User: The target is a bacterial restriction endonuclease subunit S, possibly just one domain of it.

Target sequence: MVVPEGWEVVRLGDKAEIYRGGSPRPINLFLTTKSDGINWIKIGDVSPKSKFITSTQERIIPEGALYSRFVYQGDFILSNSMSFGRAYILKIDGCIHDGWLTIQKYNECFDTDFLYYTLHSKNILLQY

Starting nanobody, numbered sequentially: EVQLQESGGGLVQAGGSLRLSCAASGSIPSIRIMGWYRQAPGKQREVVAVITSRKKAFYVDSVKGRFTISRDNAKNTVYLQMNSLKPEDTAVYYCNVGIQVGFIRIEWGKGTLVTVSS

Predicted structure:
Amino acid sequence: MVVPEGWEVVRLGDKAEIYRGGSPRPINLFLTTKSDGINWIKIGDVSPKSKFITSTQERIIPEGALYSRFVYQGDFILSNSMSFGRAYILKIDGCIHDGWLTIQKYNECFDTDFLYYTLHSKNILLQY
Amino acid sequence: EVQLQESGGGLVQAGGSLRLSCAASGSIPSIRIMGWYRQAPGKQREVVAVITSRKKAFYVDSVKGRFTISRDNAKNTVYLQMNSLKPEDTAVYYCNVGIQVGFIRIEWGKGTLVTVSS
Repeated sequence: MVVPEGWEVVRLGDKAEIYRGGSPRPINLFLTTKSDGINWIKIGDVSPKSKFITSTQERIIPEGALYSRFVYQGDFILSNSMSFGRAYILKIDGCIHDGWLTIQKYNECFDTDFLYYTLHSKNILLQY
Repeated sequence: EVQLQESGGGLVQAGGSLRLSCAASGSIPSIRIMGWYRQAPGKQREVVAVITSRKKAFYVDSVKGRFTISRDNAKNTVYLQMNSLKPEDTAVYYCNVGIQVGFIRIEWGKGTLVTVSS
């Protein structure tokens, strides 16, 4: 791959753990309205202007956590489609469906705000 | 690979208590989720409780307030304290672990029988 002038390639796979989300199937059997359910994190839960994800509209029952990707406060998530190129920092624990990627265990190599800036820089190509 | 050893099952009268434990051993990657499931005769296996590595616990409604899940991360061991047992709690109880390094995988124990007599 030819890297454009003024761009850098950053290999996240050597410095952090990057995983795709997963969905319990069929999801409707796992959804719950109870406030003590596990947060089910969807694209609709993000504000267009937000750096953070702080709440979810839906939750899942505990069984769903075994079949999904559990993420913790402080982890990054970004859309698998990458259509907007945005990453979000979690302020909640929860599970992410297979339309997300997550970046975890990055703090040995990256400050959180530095990584956030890097992921949103126009001159950085990310290599996963 | 990960191997799971349950203990603590047995026969108990209604209203009684049991404590189950399950130790994970072997080549152990990071275990994000540990849990307990149960299967009564002729029924599908159902979740009872799960607990995260940061010790946040989640329960199904039928056991909430009666069962307490806990874990010891240093020993890779999960526990289920079962109080106020009912005949409906009679089942084989399985521990499981959710391994989330790479693909999402679930490993299951062999089960321990809990019988609650009326």

Advisor: All structures and binding effects here are computational predictions, not experimental measurements.

User: What's the likely effect of Thr52→Tyr/Gln100→Leu in the binder?

Advisor: Likely a large loss in binding. In the parent sequence, Thr52 in CDR2 rests against the target's Phe70 and Tyr72, while Gln100 in CDR3 only grazes target Tyr19 and Arg69. The mutant has no reliable pose. Tyrosine may crowd the two rings, but either substitution could be responsible.

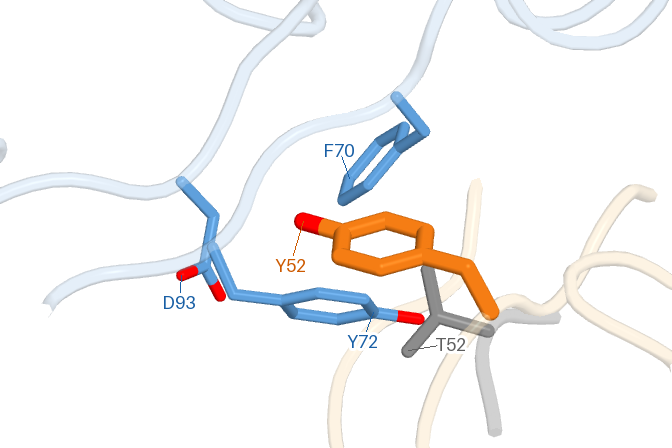
Thr52→Tyr overlaid on the parent pose near target Phe70 and Tyr72, with the old side chain gray, the new one orange and target residues blue. In every panel, a dashed line is a polar contact in that particular model; only those that persist from model to model count as bonds in the text.

User: Would Val50→Arg disrupt binding to the target?

Advisor: Yes, binding is predicted to be severely disrupted. Val50 in CDR2 makes a nonpolar contact with target Pro62, and with arginine no dependable complex emerges. A long, charged side chain probably fits poorly there.

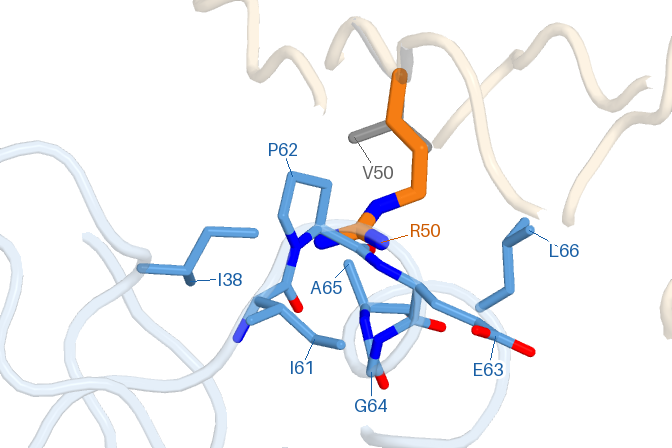
Val50→Arg overlaid on the parent pose near target Pro62, Glu63 and Leu66.

User: How would Arg54→Tyr/Ile106→Arg change the binder's engagement with the target?

Advisor: It is expected to weaken engagement greatly. Arg54 in CDR2 lies against target Tyr72, and Ile106 in CDR3 against target Leu66 and Tyr67. The mutant cannot be placed with confidence. One site loses a charge and a greasy site gains one, and their effects cannot be separated here.

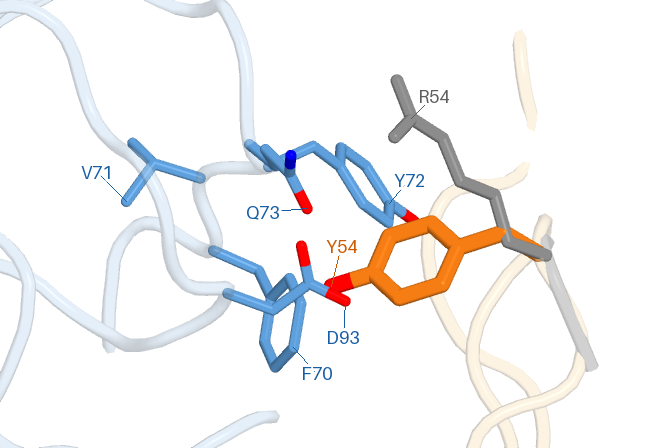
Arg54→Tyr overlaid on the parent pose near target Phe70, Tyr72 and Gln73.

User: Does the Phe58→Ile variant still hold onto the target as well as before?

Advisor: No, it is predicted to hold on less well. Phe58 in CDR2 covers the target's Ile38 and Pro62, and isoleucine leaves the pose uncertain. Both are hydrophobic, so the ring's reach and flat shape probably matter.

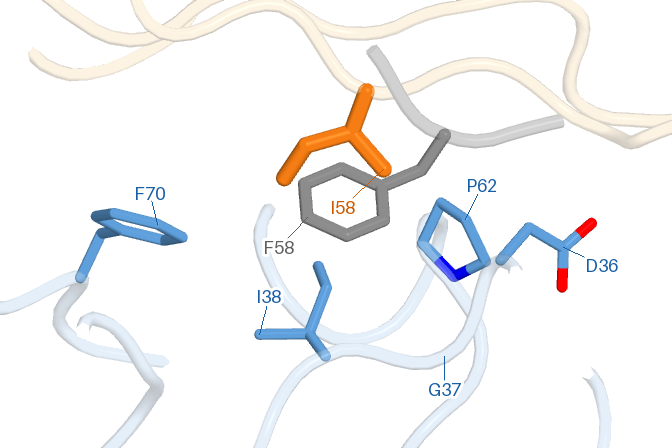
Phe58→Ile beside target Ile38, Pro62 and Phe70.

User: What's the likely effect of Arg54→Phe alone?

Advisor: Likely a large loss, with no trustworthy pose. Phenylalanine could in principle replace arginine's contact with target Tyr72, so the result suggests that arginine's charge or hydrogen bonding also counts.

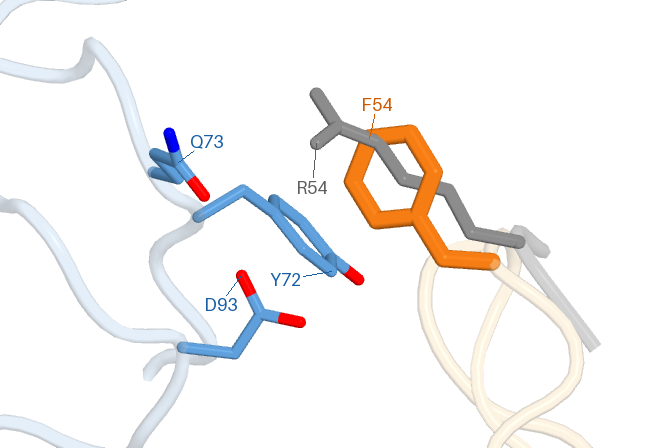
Arg54→Phe beside target Tyr72, Gln73 and Asp93.

User: Would Gly98→Gln disrupt binding?

Advisor: No, it is predicted to enhance binding. Gly98 in CDR3 hardly reaches target Leu66, whereas glutamine hydrogen-bonds to the backbone of target Ala65, Leu66 and Ser68. Its amide seems to bridge a gap to available backbone groups. Binder Val50 also gains contact with Leu66, and binder Gln100 with target Tyr19. This mutant becomes the parent sequence.

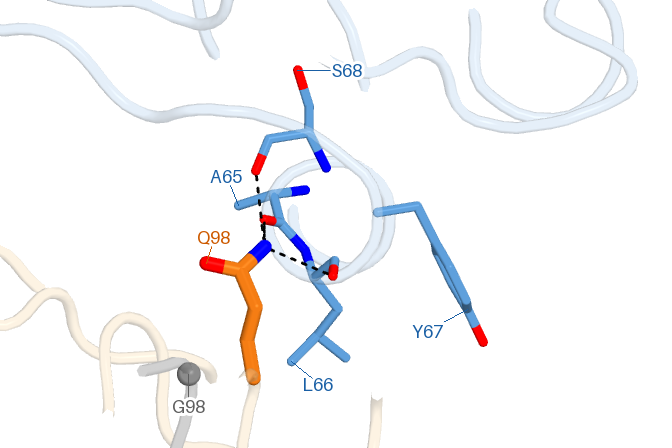
Gly98→Gln beside target Ala65, Leu66, Tyr67 and Ser68.

User: How would Arg54→Trp/Lys56→Tyr change engagement?

Advisor: It weakens predicted engagement sharply. In the current parent, Arg54 lies against target Tyr72, hydrogen-bonds to it through its own backbone and forms a salt bridge with target Asp75. Lys56, also in CDR2, contacts target Phe70 and pairs with target Asp93. Aromatic rings can form neither salt bridge, which may be why no convincing pose remains.

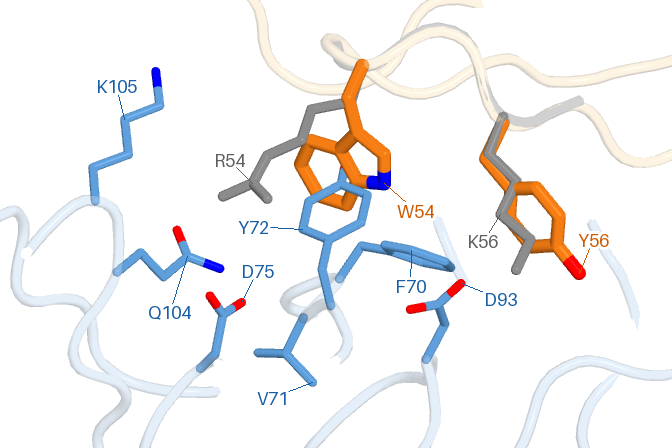
Arg54→Trp/Lys56→Tyr overlaid on the parent pose near target Phe70, Tyr72, Asp75 and Asp93.

User: Does the Tyr59→Gln variant hold on as well as before?

Advisor: No, the modelled hold is weaker. Tyr59 in CDR2 only brushes target Pro62, and glutamine only brushes target Asp36. Elsewhere, binder Ile33 shifts from target Leu66 to Phe70, and binder Tyr37 loses a hydrogen bond to target Glu63. The local contacts don't explain the loss, so the effect may be indirect.

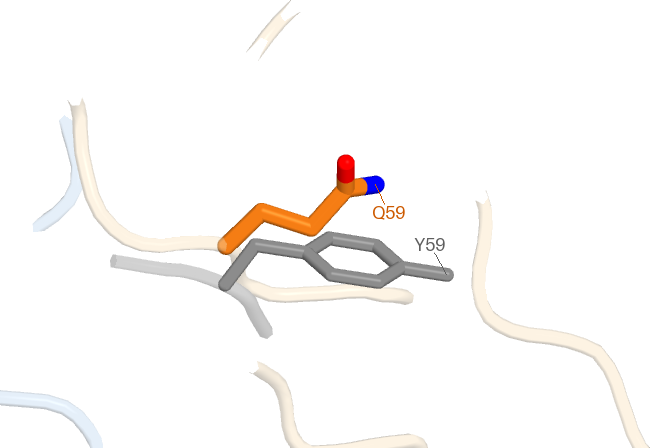
Tyr59→Gln, with no target residue close enough to be drawn.

User: What's the likely effect of Arg54→Lys?

Advisor: Likely a large loss, and the pose is again unreliable. Lysine keeps the charge but lacks arginine's flat guanidinium group, which can both lie against a ring like target Tyr72 and donate several hydrogen bonds. Since phenylalanine also fares poorly, the position seems to need that combination.

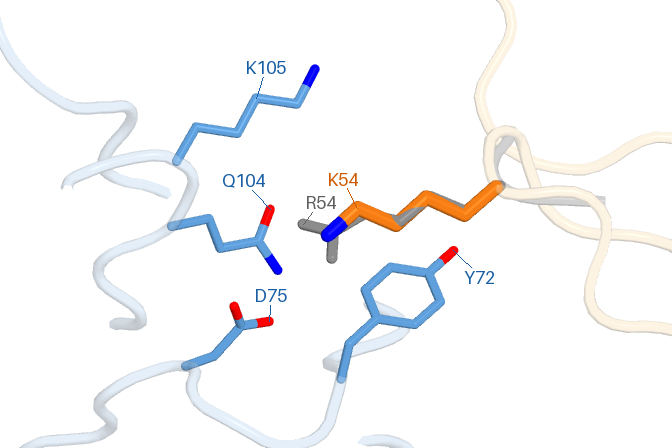
Arg54→Lys beside target Tyr72 and Asp75.

User: Would Gln98→Gly/Ile106→Pro disrupt binding?

Advisor: Yes, predicted binding suffers. Glycine gives up the hydrogen bonds to the backbone of target Ala65, Leu66 and Ser68. Proline keeps isoleucine's contact with target Tyr67 but loses Leu66. The result fits the earlier gain from Gln98, though proline may contribute too.

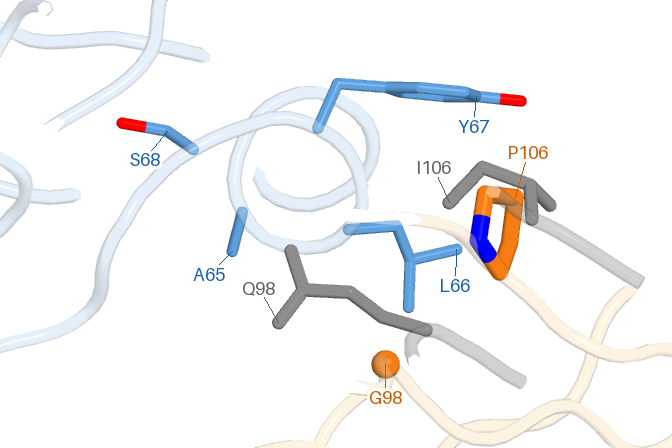
Gln98→Gly/Ile106→Pro beside target Ala65, Leu66, Tyr67 and Ser68.

User: How would Arg32→Asn change engagement?

Advisor: It is predicted to strengthen engagement. Arg32 in CDR1 pairs with target Glu17 and hydrogen-bonds to target Gln104, but sits close to the like-charged target Arg69. Asparagine is neutral and only skims Arg69, Phe70 and Tyr72. Binder Gln100 now hydrogen-bonds to target Gln104, the backbone of binder Val101 bonds to Arg69, and binder Ile33 reaches Phe70. Removing the bulk and repulsion plausibly lets CDR3 settle in, outweighing the lost contacts. Asn32 joins Gln98 in the parent sequence.

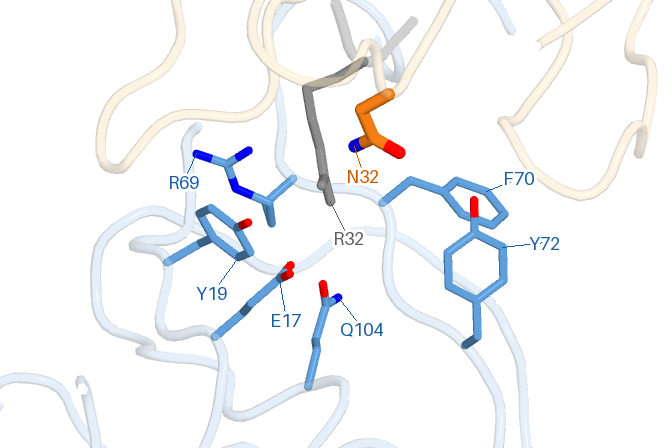
Arg32→Asn beside target Glu17, Arg69, Phe70, Tyr72 and Gln104.

User: Does the Asn96→Ile variant hold on as well as before?

Advisor: Yes, about as well in the prediction. Either residue at this CDR3 position touches target Leu66. Binder Tyr37 gains hydrogen bonds to target Glu63 and Tyr67 while binder Trp108 loses Leu66, apparently an even trade. The parent keeps Asn96.

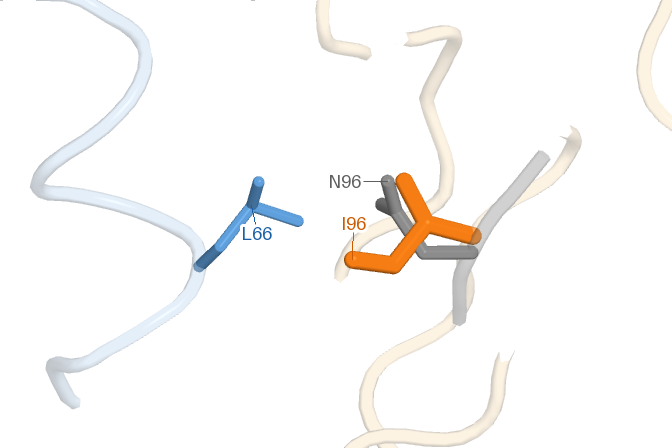
Asn96→Ile beside target Leu66.

User: What's the likely effect of Asn32→Ile/Ile104→Lys?

Advisor: Likely a large loss. Binder Ile104 in CDR3 nestles against target Gly22, Tyr67, Ser68 and Arg69, whereas lysine makes only glancing contact and brings positive charge near target Arg20 and Arg69. Ile32 leans on Arg69, and the hydrogen bonds recently gained by binder Gln100 and Val101 disappear. Both substitutions could play a part.

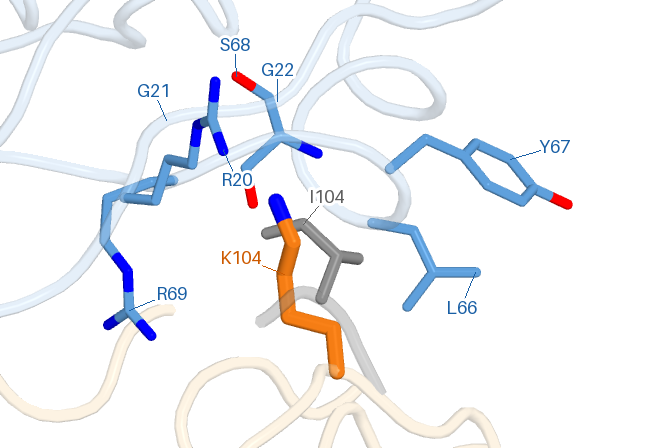
Ile104→Lys beside target Arg20, Gly22, Tyr67, Ser68 and Arg69.

User: Would Val50→Tyr disrupt binding?

Advisor: Yes, it is expected to weaken binding. Tyrosine contacts target Leu66 instead of Pro62. Binder Ile33 loses target Leu66 and Phe70, and binder Tyr37 loses target Glu63. Together with the arginine mutant, this suggests little room for a large side chain.

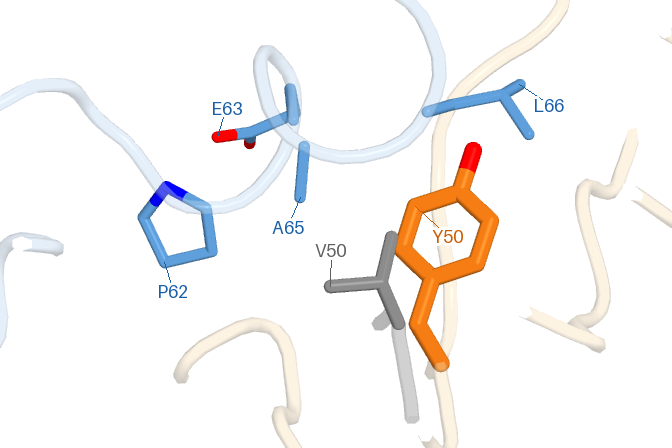
Val50→Tyr beside target Pro62, Glu63, Ala65 and Leu66.

User: How would Gly102→Phe/Ile106→Asn change engagement?

Advisor: It strengthens modelled engagement. Phe102 in CDR3 keeps glycine's backbone-to-backbone hydrogen bond with target Arg20, adds one from its backbone to target Arg69, and contacts target Ile18, Tyr19, Arg20 and Leu101. Asn106 gives up target Tyr67 but stays against Leu66 and hydrogen-bonds to its backbone. Binder Asn32 also gains hydrogen bonds to target Tyr72 and the Phe70 backbone. Neither substitution can be credited alone, and both enter the parent sequence.

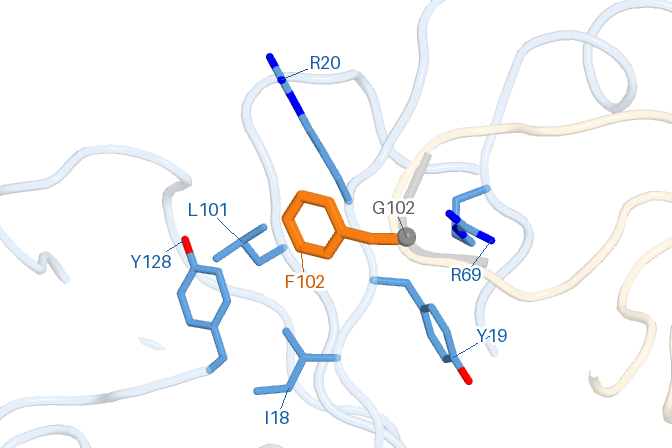
Gly102→Phe beside target Ile18, Tyr19, Arg20, Arg69 and Leu101.

User: Does the Ile33→Val/Phe102→Glu variant hold on as well as before?

Advisor: Yes, the predicted hold is about the same. Val33 in CDR1 keeps target Phe70 but loses Ala65. Glu102 retains both backbone hydrogen bonds and trades most of the ring's contacts for a salt bridge with target Arg20. Charge pairing may make up for the lost packing. The parent sequence is unchanged.

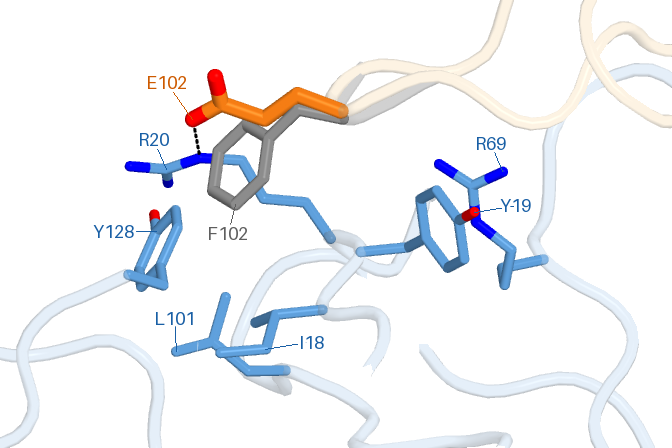
Phe102→Glu beside target Ile18, Tyr19, Arg20, Arg69 and Leu101.

User: What's the likely effect of Phe103→Asp?

Advisor: Likely no real change. Phe103 in CDR3 rests on target Arg20, while aspartate stays at the fringe of Arg20 and Arg69. Either the ring adds little or weak attraction to the arginines offsets its loss. The parent keeps Phe103.

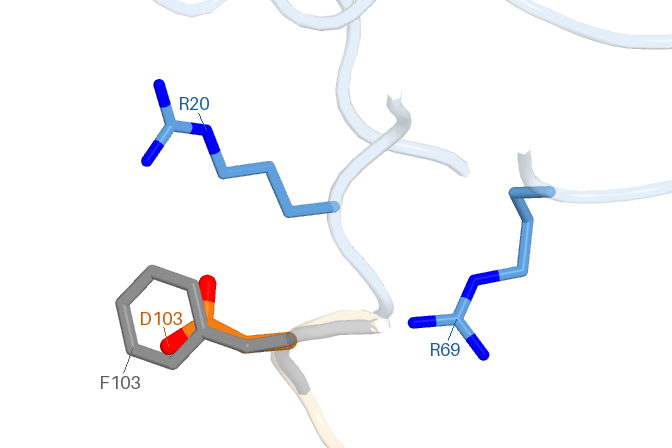
Phe103→Asp beside target Arg20 and Arg69.

User: Which design comes out best overall?

Advisor: The one carrying Arg32→Asn/Gly98→Gln/Gly102→Phe/Ile106→Asn. It is predicted to bind far better than the starting nanobody, with a confidently modelled interface.

Final sequence: EVQLQESGGGLVQAGGSLRLSCAASGSIPSINIMGWYRQAPGKQREVVAVITSRKKAFYVDSVKGRFTISRDNAKNTVYLQMNSLKPEDTAVYYCNVQIQVFFIRNEWGKGTLVTVSS

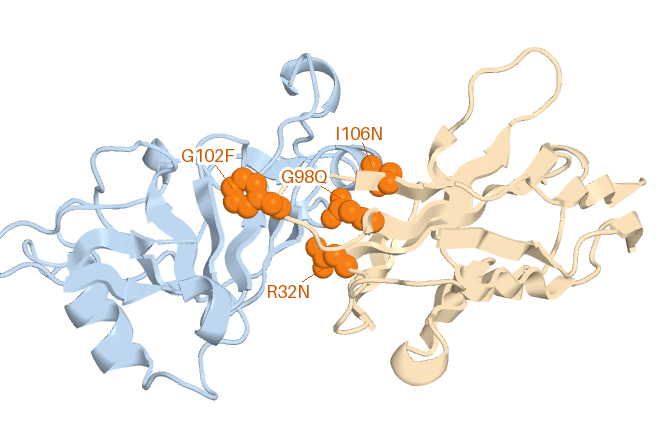
The final complex, with the target pale blue, the binder pale orange and side chains that differ from the start as orange spheres.

User: What does this target want from a binder?

Advisor: The predictions favor a binder that covers the target's surface from Pro62 to Tyr72 and reaches its strand around Arg20. In CDR2, they favor arginine specifically at 54, against target Tyr72, a compact valine at 50, and phenylalanine at 58, over target Ile38 and Pro62. Thr52 and Lys56 are safest kept, though neither is changed alone, and Tyr59 is preferred to glutamine for unclear reasons.

Neutral amides suit the target's accessible backbone: binder Gln98 at Ala65 and Ser68, Asn32 at Phe70 and, less certainly, Asn106 at Leu66. In CDR3, Ile104 supplies nonpolar contact around target Tyr67, and position 102 hydrogen-bonds through its backbone to target Arg20 and Arg69 with either phenylalanine or glutamate. Positions 96 and 103 tolerate the substitutions tried.

The predictions argue against bulk at binder position 50, aromatics or lysine in place of Arg54, and positive charge near target Arg69, whether at binder position 32 or, probably, 104.